# Changing a nanobody against an LprI family protein

The target is a lysozyme inhibitor LprI family protein from Agrobacterium cavarae.

Target sequence: MQFRKHALALFIVCASYSHGSPVGAASFDCSKADLAADEKTICENRALNDQDVKMATTFDILTQLMAMGSRDALKTEQSEWLKRRQTCEADVACLTKAYDERMVKLGEAFQSINRPL

Starting nanobody, numbered sequentially along the chain: QVQLVESGGGLVQAGGSLRLSCAASRRTSGILIMAWFRQAPGKEREFVAKILWIVGLTTYGDSVKGRFTISRDKGKNTVYLQMDSLKPEDTAVYYCAALVRVRVRGSSEIIIYWGQGTQVTVSS

Modelled complex:
């Protein structure tokens, strides 16, 4: 799944259009020439890349496990979080904190799935 | 199709420790979550712990937080439950569960598999 400025716009516009569902090791394609400042920094920093892979993998699995209403809410939260991550630009500490905070929220979502089967 | 084999149960004194293991069939792919549940006589099955398989994210039931630790070894398709500071209230049959994505007739389904259970008895 790729989360770029264009992918973020696609999520916002997805109420109007159906977009593809990309999957990958990172949430966006590091090989593209038009990376935003946050994306370029994540690609160049192994620890941030590992955090992005963990976050994106967690998000993808959770969306597969949730009912439609909860899944839509999680997708909306993801889009809003990506906008906040973009405001970090190249600030490694800001990006690290953004990923740490997102993983807390994804953990809360994971906890909510553990109701008795 | 998927077999879960639990081990490590037994009798232990209060304050003691046990480690449970649950091995999924070696050829199992598509595991999303592995979890432990328990059921004491006359009570409903209670969630104990679960782990998101690929990334290792864990959550715990309130009654066991700080005392129990779930972990996994992906190479062995095995989940573990380390149980420390055991109390008589932890006495139960412990069940392993796996949430697995499988292909069924050209489509993809998520199926829950259960182990047979292993008895844990904590004496005072």
């Amino acid at each position: 799944m790729q989360f770029r400025k264009h992918a973020l716009a696609l999520f916002i516009v997805c109420a109007s259009y159906s977009h593809g569902s990309p999957v990958g090791a990172a949430s966006f394609d590091c090989s593209k020439a038009d990376l935003a400042a946050d994306e370029k920094t994540i690609c160049e920093n192994r620890a941030l890349n590992d955090q992005d892979v963990k976050m994106a993998t967690t998000f993808d699995i959770l969306t597969q496990l949730m009912a439609m209403g909860s899944r839509d809410a999680l997708k909306t939260e993801q889009s809003e979080w990506l906008k906040r991550r973009q405001t970090c630009e190249a600030d490694v500490a800001c990006l690290t904190k953004a990923y740490d905070e997102r993983m807390v929220k994804l953990g809360e979502a994971f906890q909510s799935i553990n109701r008795p089967l | 199709q998927v077999q879960l084999v639990e081990s490590g149960g037994g009798l232990v004194q209060a304050g003691g420790s046990l480690r449970l293991s649950c091995a999924a069939s070696r050829r199992t792919s598509g595991i999303l979550i592995m979890a432990w549940f328990r059921q004491a006589p006359g009570k409903e099955r209670e969630f104990v712990a679960k782990i998101l398989w690929i990334v290792g994210l864990t959550t715990y039931g309130d009654s066991v937080k700080g005392r129990f630790t779930i972990s996994r070894d992906k190479g062995k398709n095995t989940v573990y439950l380390q149980m420390d500071s055991l109390k008589p209230e932890d006495t139960a049959v412990y069940y392993c569960a796996a949430l697995v994505r499988v292909r069924v007739r050209g489509s993809s389904e998520i199926i829950i598999y259960w182990g047979q259970g292993t008895q844990v008895t904590v004496s005072s």

All structures and outcomes here are computed predictions, and none has been checked by experiment.

## Step 1: L32->Y and R101->K

Binder L32, in CDR1, grazes target I61 and L65, while R101, in CDR3, hydrogen-bonds to target Q64. The double change outperforms the starting design in silico and becomes the current lead.

Y32 lies against target I61, Q64 and L65 and hydrogen-bonds to Q64, as does K101. Binder L52 loses target I61, and binder Y60 loses its backbone bond to target Q111. Tyrosine's broader contact may explain the gain, but neither change is isolated.

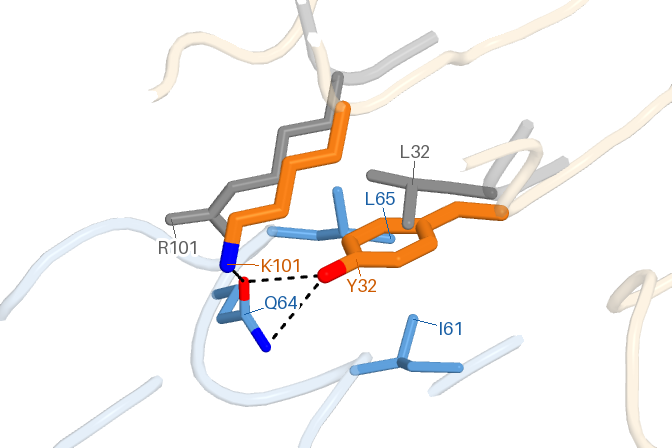
L32->Y and R101->K, with old side chains in gray, new ones in orange, and target I61, Q64 and L65 in blue. These views use one predicted model apiece and draw its polar contacts as dashes; a bond that most other predictions lack is treated as absent in the text.

## Step 2: I54->E

In CDR2, I54 makes only glancing contact with target T57. Glutamate scores far below the current lead. No reliable binding pose emerges, perhaps because a charge is costly to bury here.

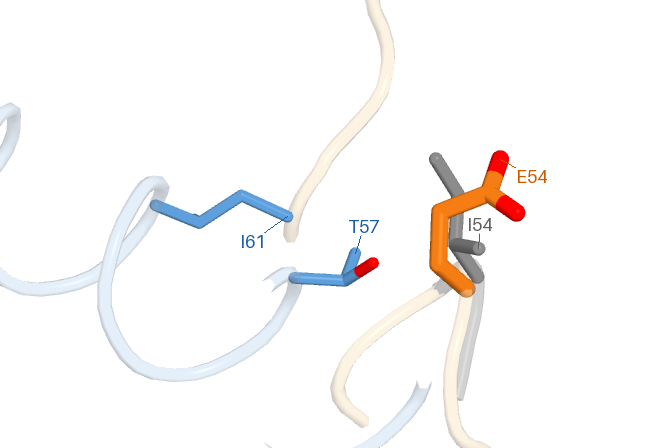
I54->E laid onto the earlier pose, near target T57 and I61.

## Step 3: L57->Y and L99->A

L57, in CDR2, rests on target F110, and L99, in CDR3, on target L65. The modelled interface deteriorates sharply.

Y57 contacts target G107 and F110 and hydrogen-bonds to the backbone of M103, while A99 has no lasting contact. Binder I33 and I54 gain contacts as V55 and T59 lose some. Either change could be responsible, and a new hydrogen bond evidently guarantees nothing.

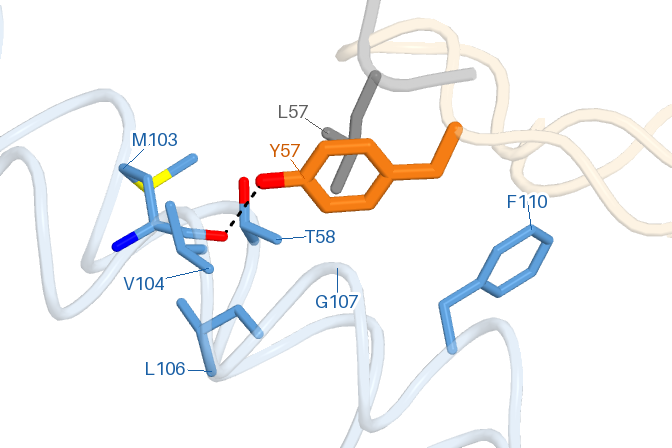
L57->Y among target M103, L106, G107 and F110.

## Step 4: L57->Y

Binder L57, which touches target F110, now changes alone. Tyrosine is predicted to be very harmful, leaving no dependable pose. It therefore needs no help from L99->A to do damage; its hydroxyl may fit poorly in this largely nonpolar patch.

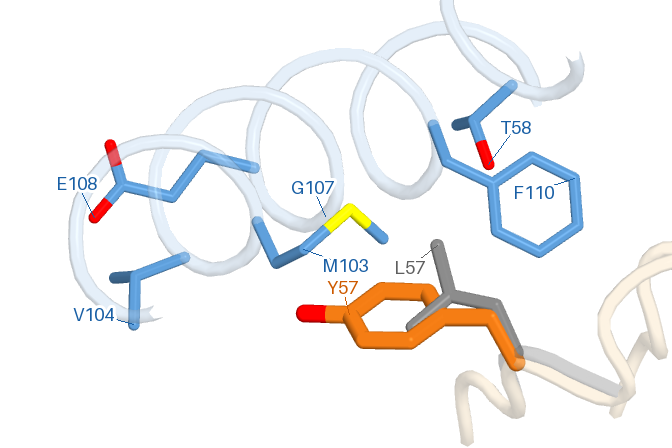
L57->Y placed on the earlier pose, beside target M103, G107 and F110.

## Step 5: L52->D

CDR2 residue L52 sits against target T58 and F110. The aspartate variant is expected to be a much weaker binder. Its placement is uncertain, plausibly because a short, charged side chain cannot replace leucine against an aromatic ring.

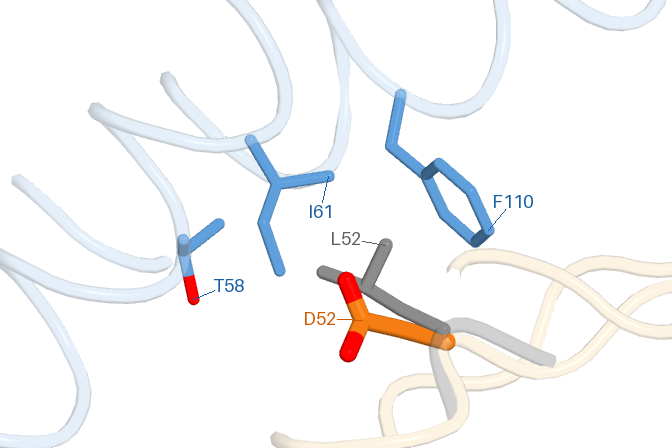
L52->D overlaid on the earlier pose, with target T58, I61 and F110.

## Step 6: L57->Q and I110->Y

Binder L57 contacts target F110, and binder I110, in CDR3, contacts target L65. This pair badly underperforms the current lead in silico and yields no trustworthy pose. Polarity at binder position 57 may again be the problem, although the bulkier Y110 could contribute.

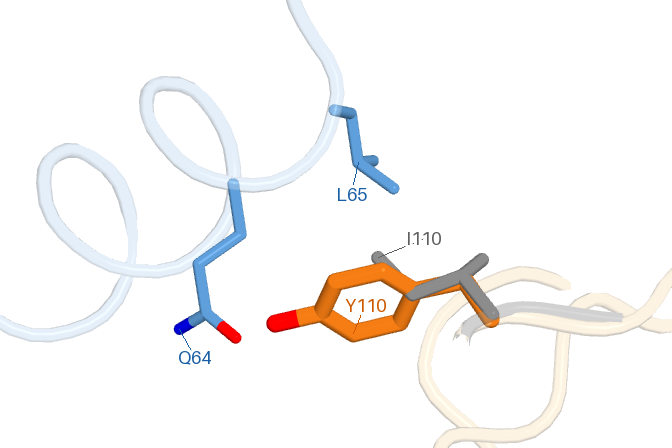
I110->Y laid onto the earlier pose, near target Q64 and L65.

## Step 7: L99->H

Binder L99 leans on target L65. Histidine is predicted to be harmless but no real help, so the current lead keeps leucine.

H99 only brushes target L65 and P116, while binder I54 picks up target I61. Leucine's packing here appears dispensable, or the new contact compensates.

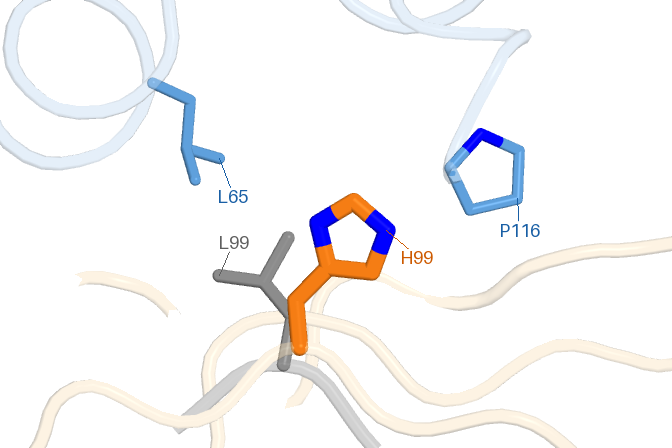
L99->H beside target L65 and P116.

## Step 8: K50->P

K50, in CDR2, lies against target F110 and hydrogen-bonds to its backbone. With proline, the design scores far below the current lead and has no convincing pose. Proline lacks lysine's reach and hydrogen-bond donor, and may also distort the binder's strand.

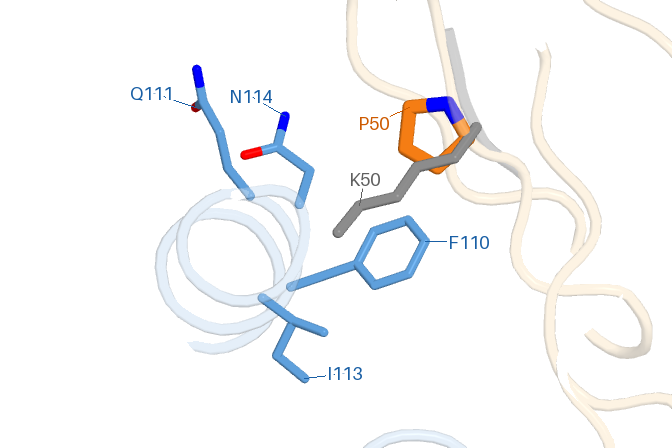
K50->P placed on the earlier pose, with target F110, Q111, I113 and N114.

## Step 9: I33->L

CDR1 residue I33 touches both target L65 and F110. Leucine is predicted to be strongly harmful. No pose can be assigned with confidence; since the two residues are similar in size and hydrophobicity, branching probably matters here.

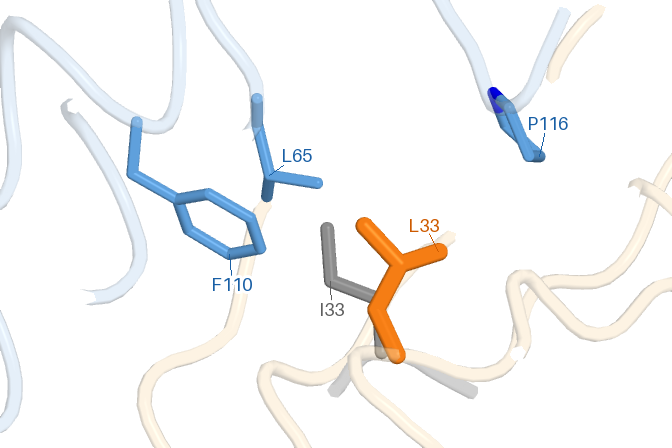
I33->L near target L65, F110 and P116.

## Step 10: L52->T and V55->G

Within CDR2, L52 meets target T58 and F110, and V55 meets target K54 and T57. A much weaker binder is expected from this pair. The pose is unresolved. Both changes remove nonpolar surface, a likely cause, but their effects cannot be separated.

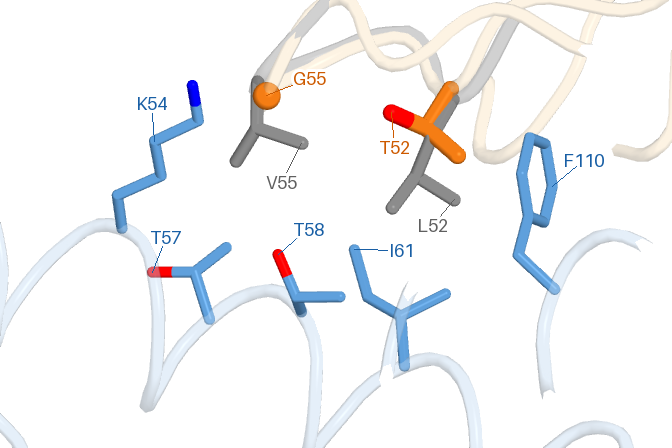
L52->T and V55->G overlaid on the earlier pose, with target K54, T57, T58 and F110.

## Step 11: L99->P

Proline replaces binder L99, a neighbor of target L65. The modelled interface deteriorates severely.

P99 touches target L117 instead. Binder L52 regains target I61, but Y32 loses its packing against target Q64, K101 its bond to Q64, and V55 its contact with target K54. Such scattered losses suggest that proline reshapes CDR3 and shifts the binder.

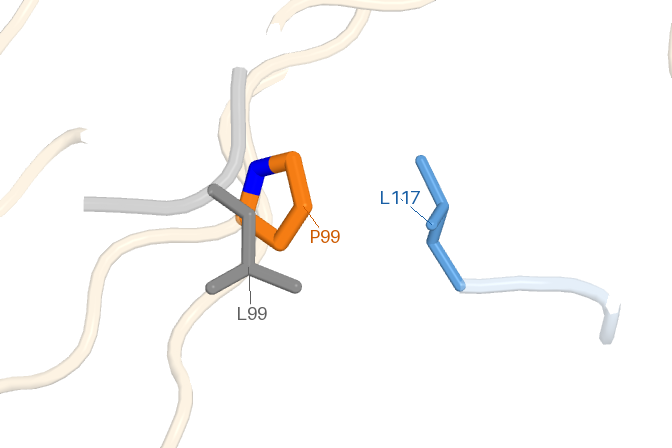
L99->P near target L117, with the old binder laid onto the new pose.

## Step 12: I33->L and T58->P

Binder I33 contacts target L65 and F110, while binder T58, in CDR2, just reaches target F110. The variant scores far below the current lead, without a reliable pose. I33->L was already damaging alone, so little can be inferred about the proline.

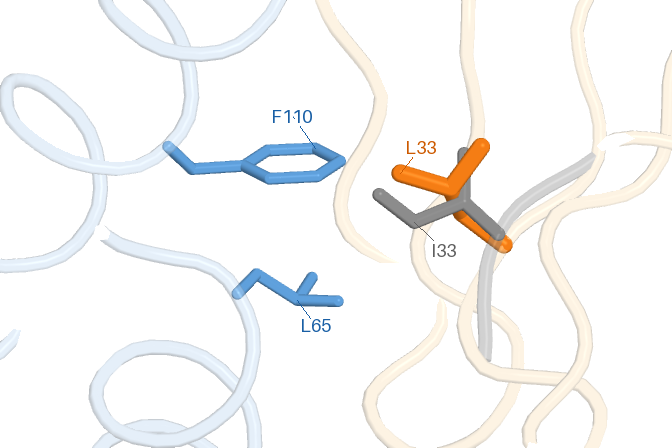
I33->L laid onto the earlier pose, beside target L65 and F110.

## Step 13: I33->K and I51->L

Binder I33 bridges target L65 and F110; I51, in CDR2, skims the same F110. Together the changes underperform heavily in silico, and the binder's placement is uncertain. Putting a charge between nonpolar residues is a plausible cause, though I51->L may share the blame.

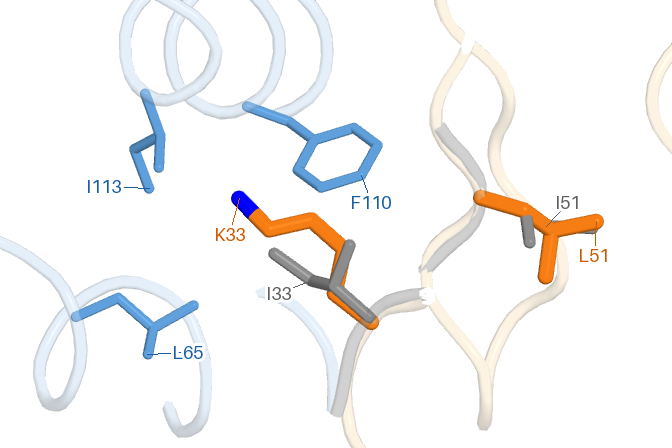
I33->K and I51->L placed on the earlier pose, with target L65, F110 and I113.

## Step 14: L57->F

Binder L57 rests against target F110. The modelled interface improves with phenylalanine, and this variant becomes the current lead.

F57 spreads across target M103, L106, G107 and F110. Binder I33 gains target L117, framework F47 gains target P116, and binder K50 moves its hydrogen bond from the target backbone at F110 to that at R115. Binder Y32 and L52 lose target L65 and T58, respectively. Given the results with tyrosine and glutamine, this patch seems to welcome a ring but reject a polar tip.

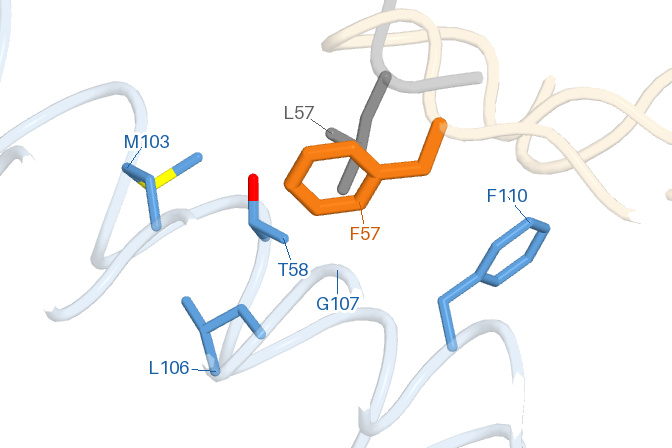
L57->F among target M103, L106, G107 and F110.

## Step 15: Y32->S

Binder Y32 now packs against target I61 and Q64 and hydrogen-bonds to Q64. Serine is expected to give a weaker binder, so tyrosine stays.

S32 retains only target I61. Binder K101 loses its bond to target Q64 and K50 its contact with target P116, although binder L52 and I54 gain contacts. Serine is probably too short to serve both I61 and Q64 on the target.

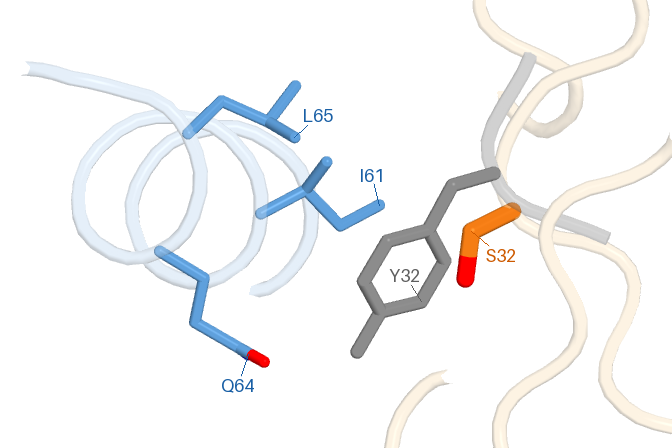
Y32->S beside target I61, Q64 and L65.

## Step 16: L99->K

In the current lead, L99 touches target L65 and L117. The lysine variant scores above that design and replaces it.

K99 keeps both contacts and hydrogen-bonds to the backbone of L117, the target's last residue. Binder I54 gains target T57, and framework W114 gains target L117. Lysine's hydrocarbon stem probably stands in for leucine while its amine adds a polar anchor.

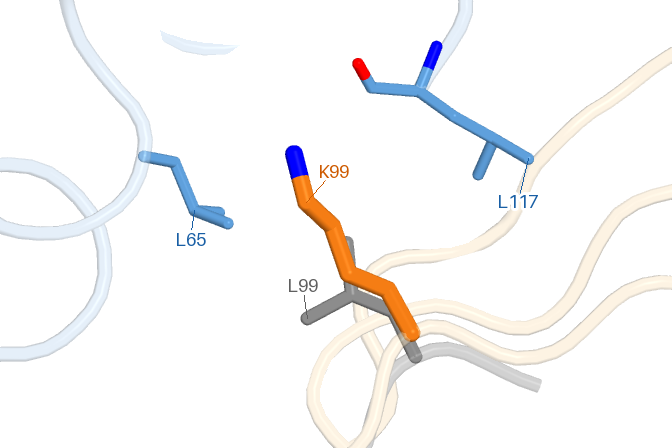
L99->K with target L65 and L117.

## Step 17: L52->G

Binder L52 now contacts only target F110. Glycine is predicted to be very harmful, and the current lead stands. No credible pose remains, perhaps because removing the side chain leaves a cavity and loosens CDR2.

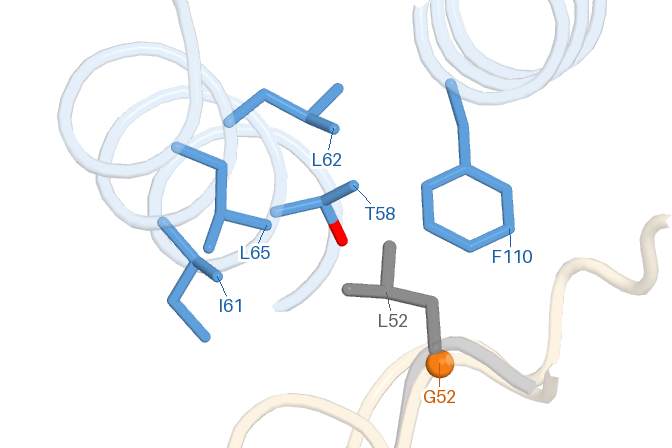
L52->G overlaid on the earlier pose, near target T58, I61 and F110.

## The final design

The best design comes from step 16 and carries L32->Y, L57->F, L99->K and R101->K. It far outperforms the starting nanobody in silico, and its interface is predicted with confidence.

Final sequence: QVQLVESGGGLVQAGGSLRLSCAASRRTSGIYIMAWFRQAPGKEREFVAKILWIVGFTTYGDSVKGRFTISRDKGKNTVYLQMDSLKPEDTAVYYCAAKVKVRVRGSSEIIIYWGQGTQVTVSS

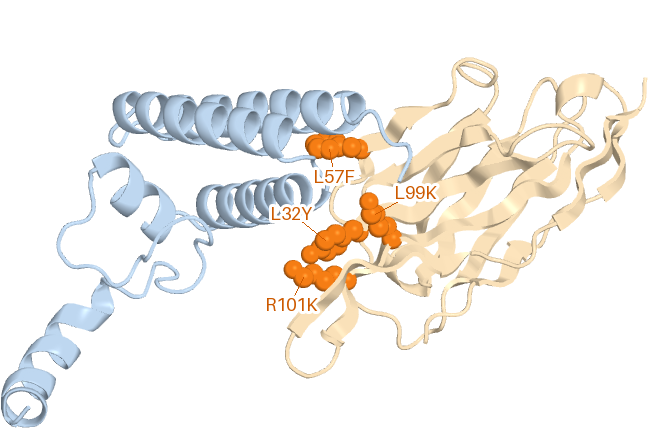
The final complex, with the target in pale blue, the binder in pale orange and the changed side chains as orange spheres.

## What this target wants from a binder

The predictions favor a closely fitted nonpolar cluster around target F110: isoleucine at binder position 33, leucine at 52 and phenylalanine at 57. Beside it, binder I54 and V55 cover target K54, T57 and I61.

Around this core, they favor long side chains that can hydrogen-bond. Binder Y32 and K101 engage target Q64, while K50 and K99 bond to the backbone of the target's tail, R115 to L117. Binder F37, F47, I112 and W114 supply nonpolar packing against that tail.

The predictions argue against acidic residues at binder positions 52 and 54, glycine at 52, serine at 32, and proline at 50 or 99. Even close relatives deserve caution: leucine does not substitute for I33, nor tyrosine for F57.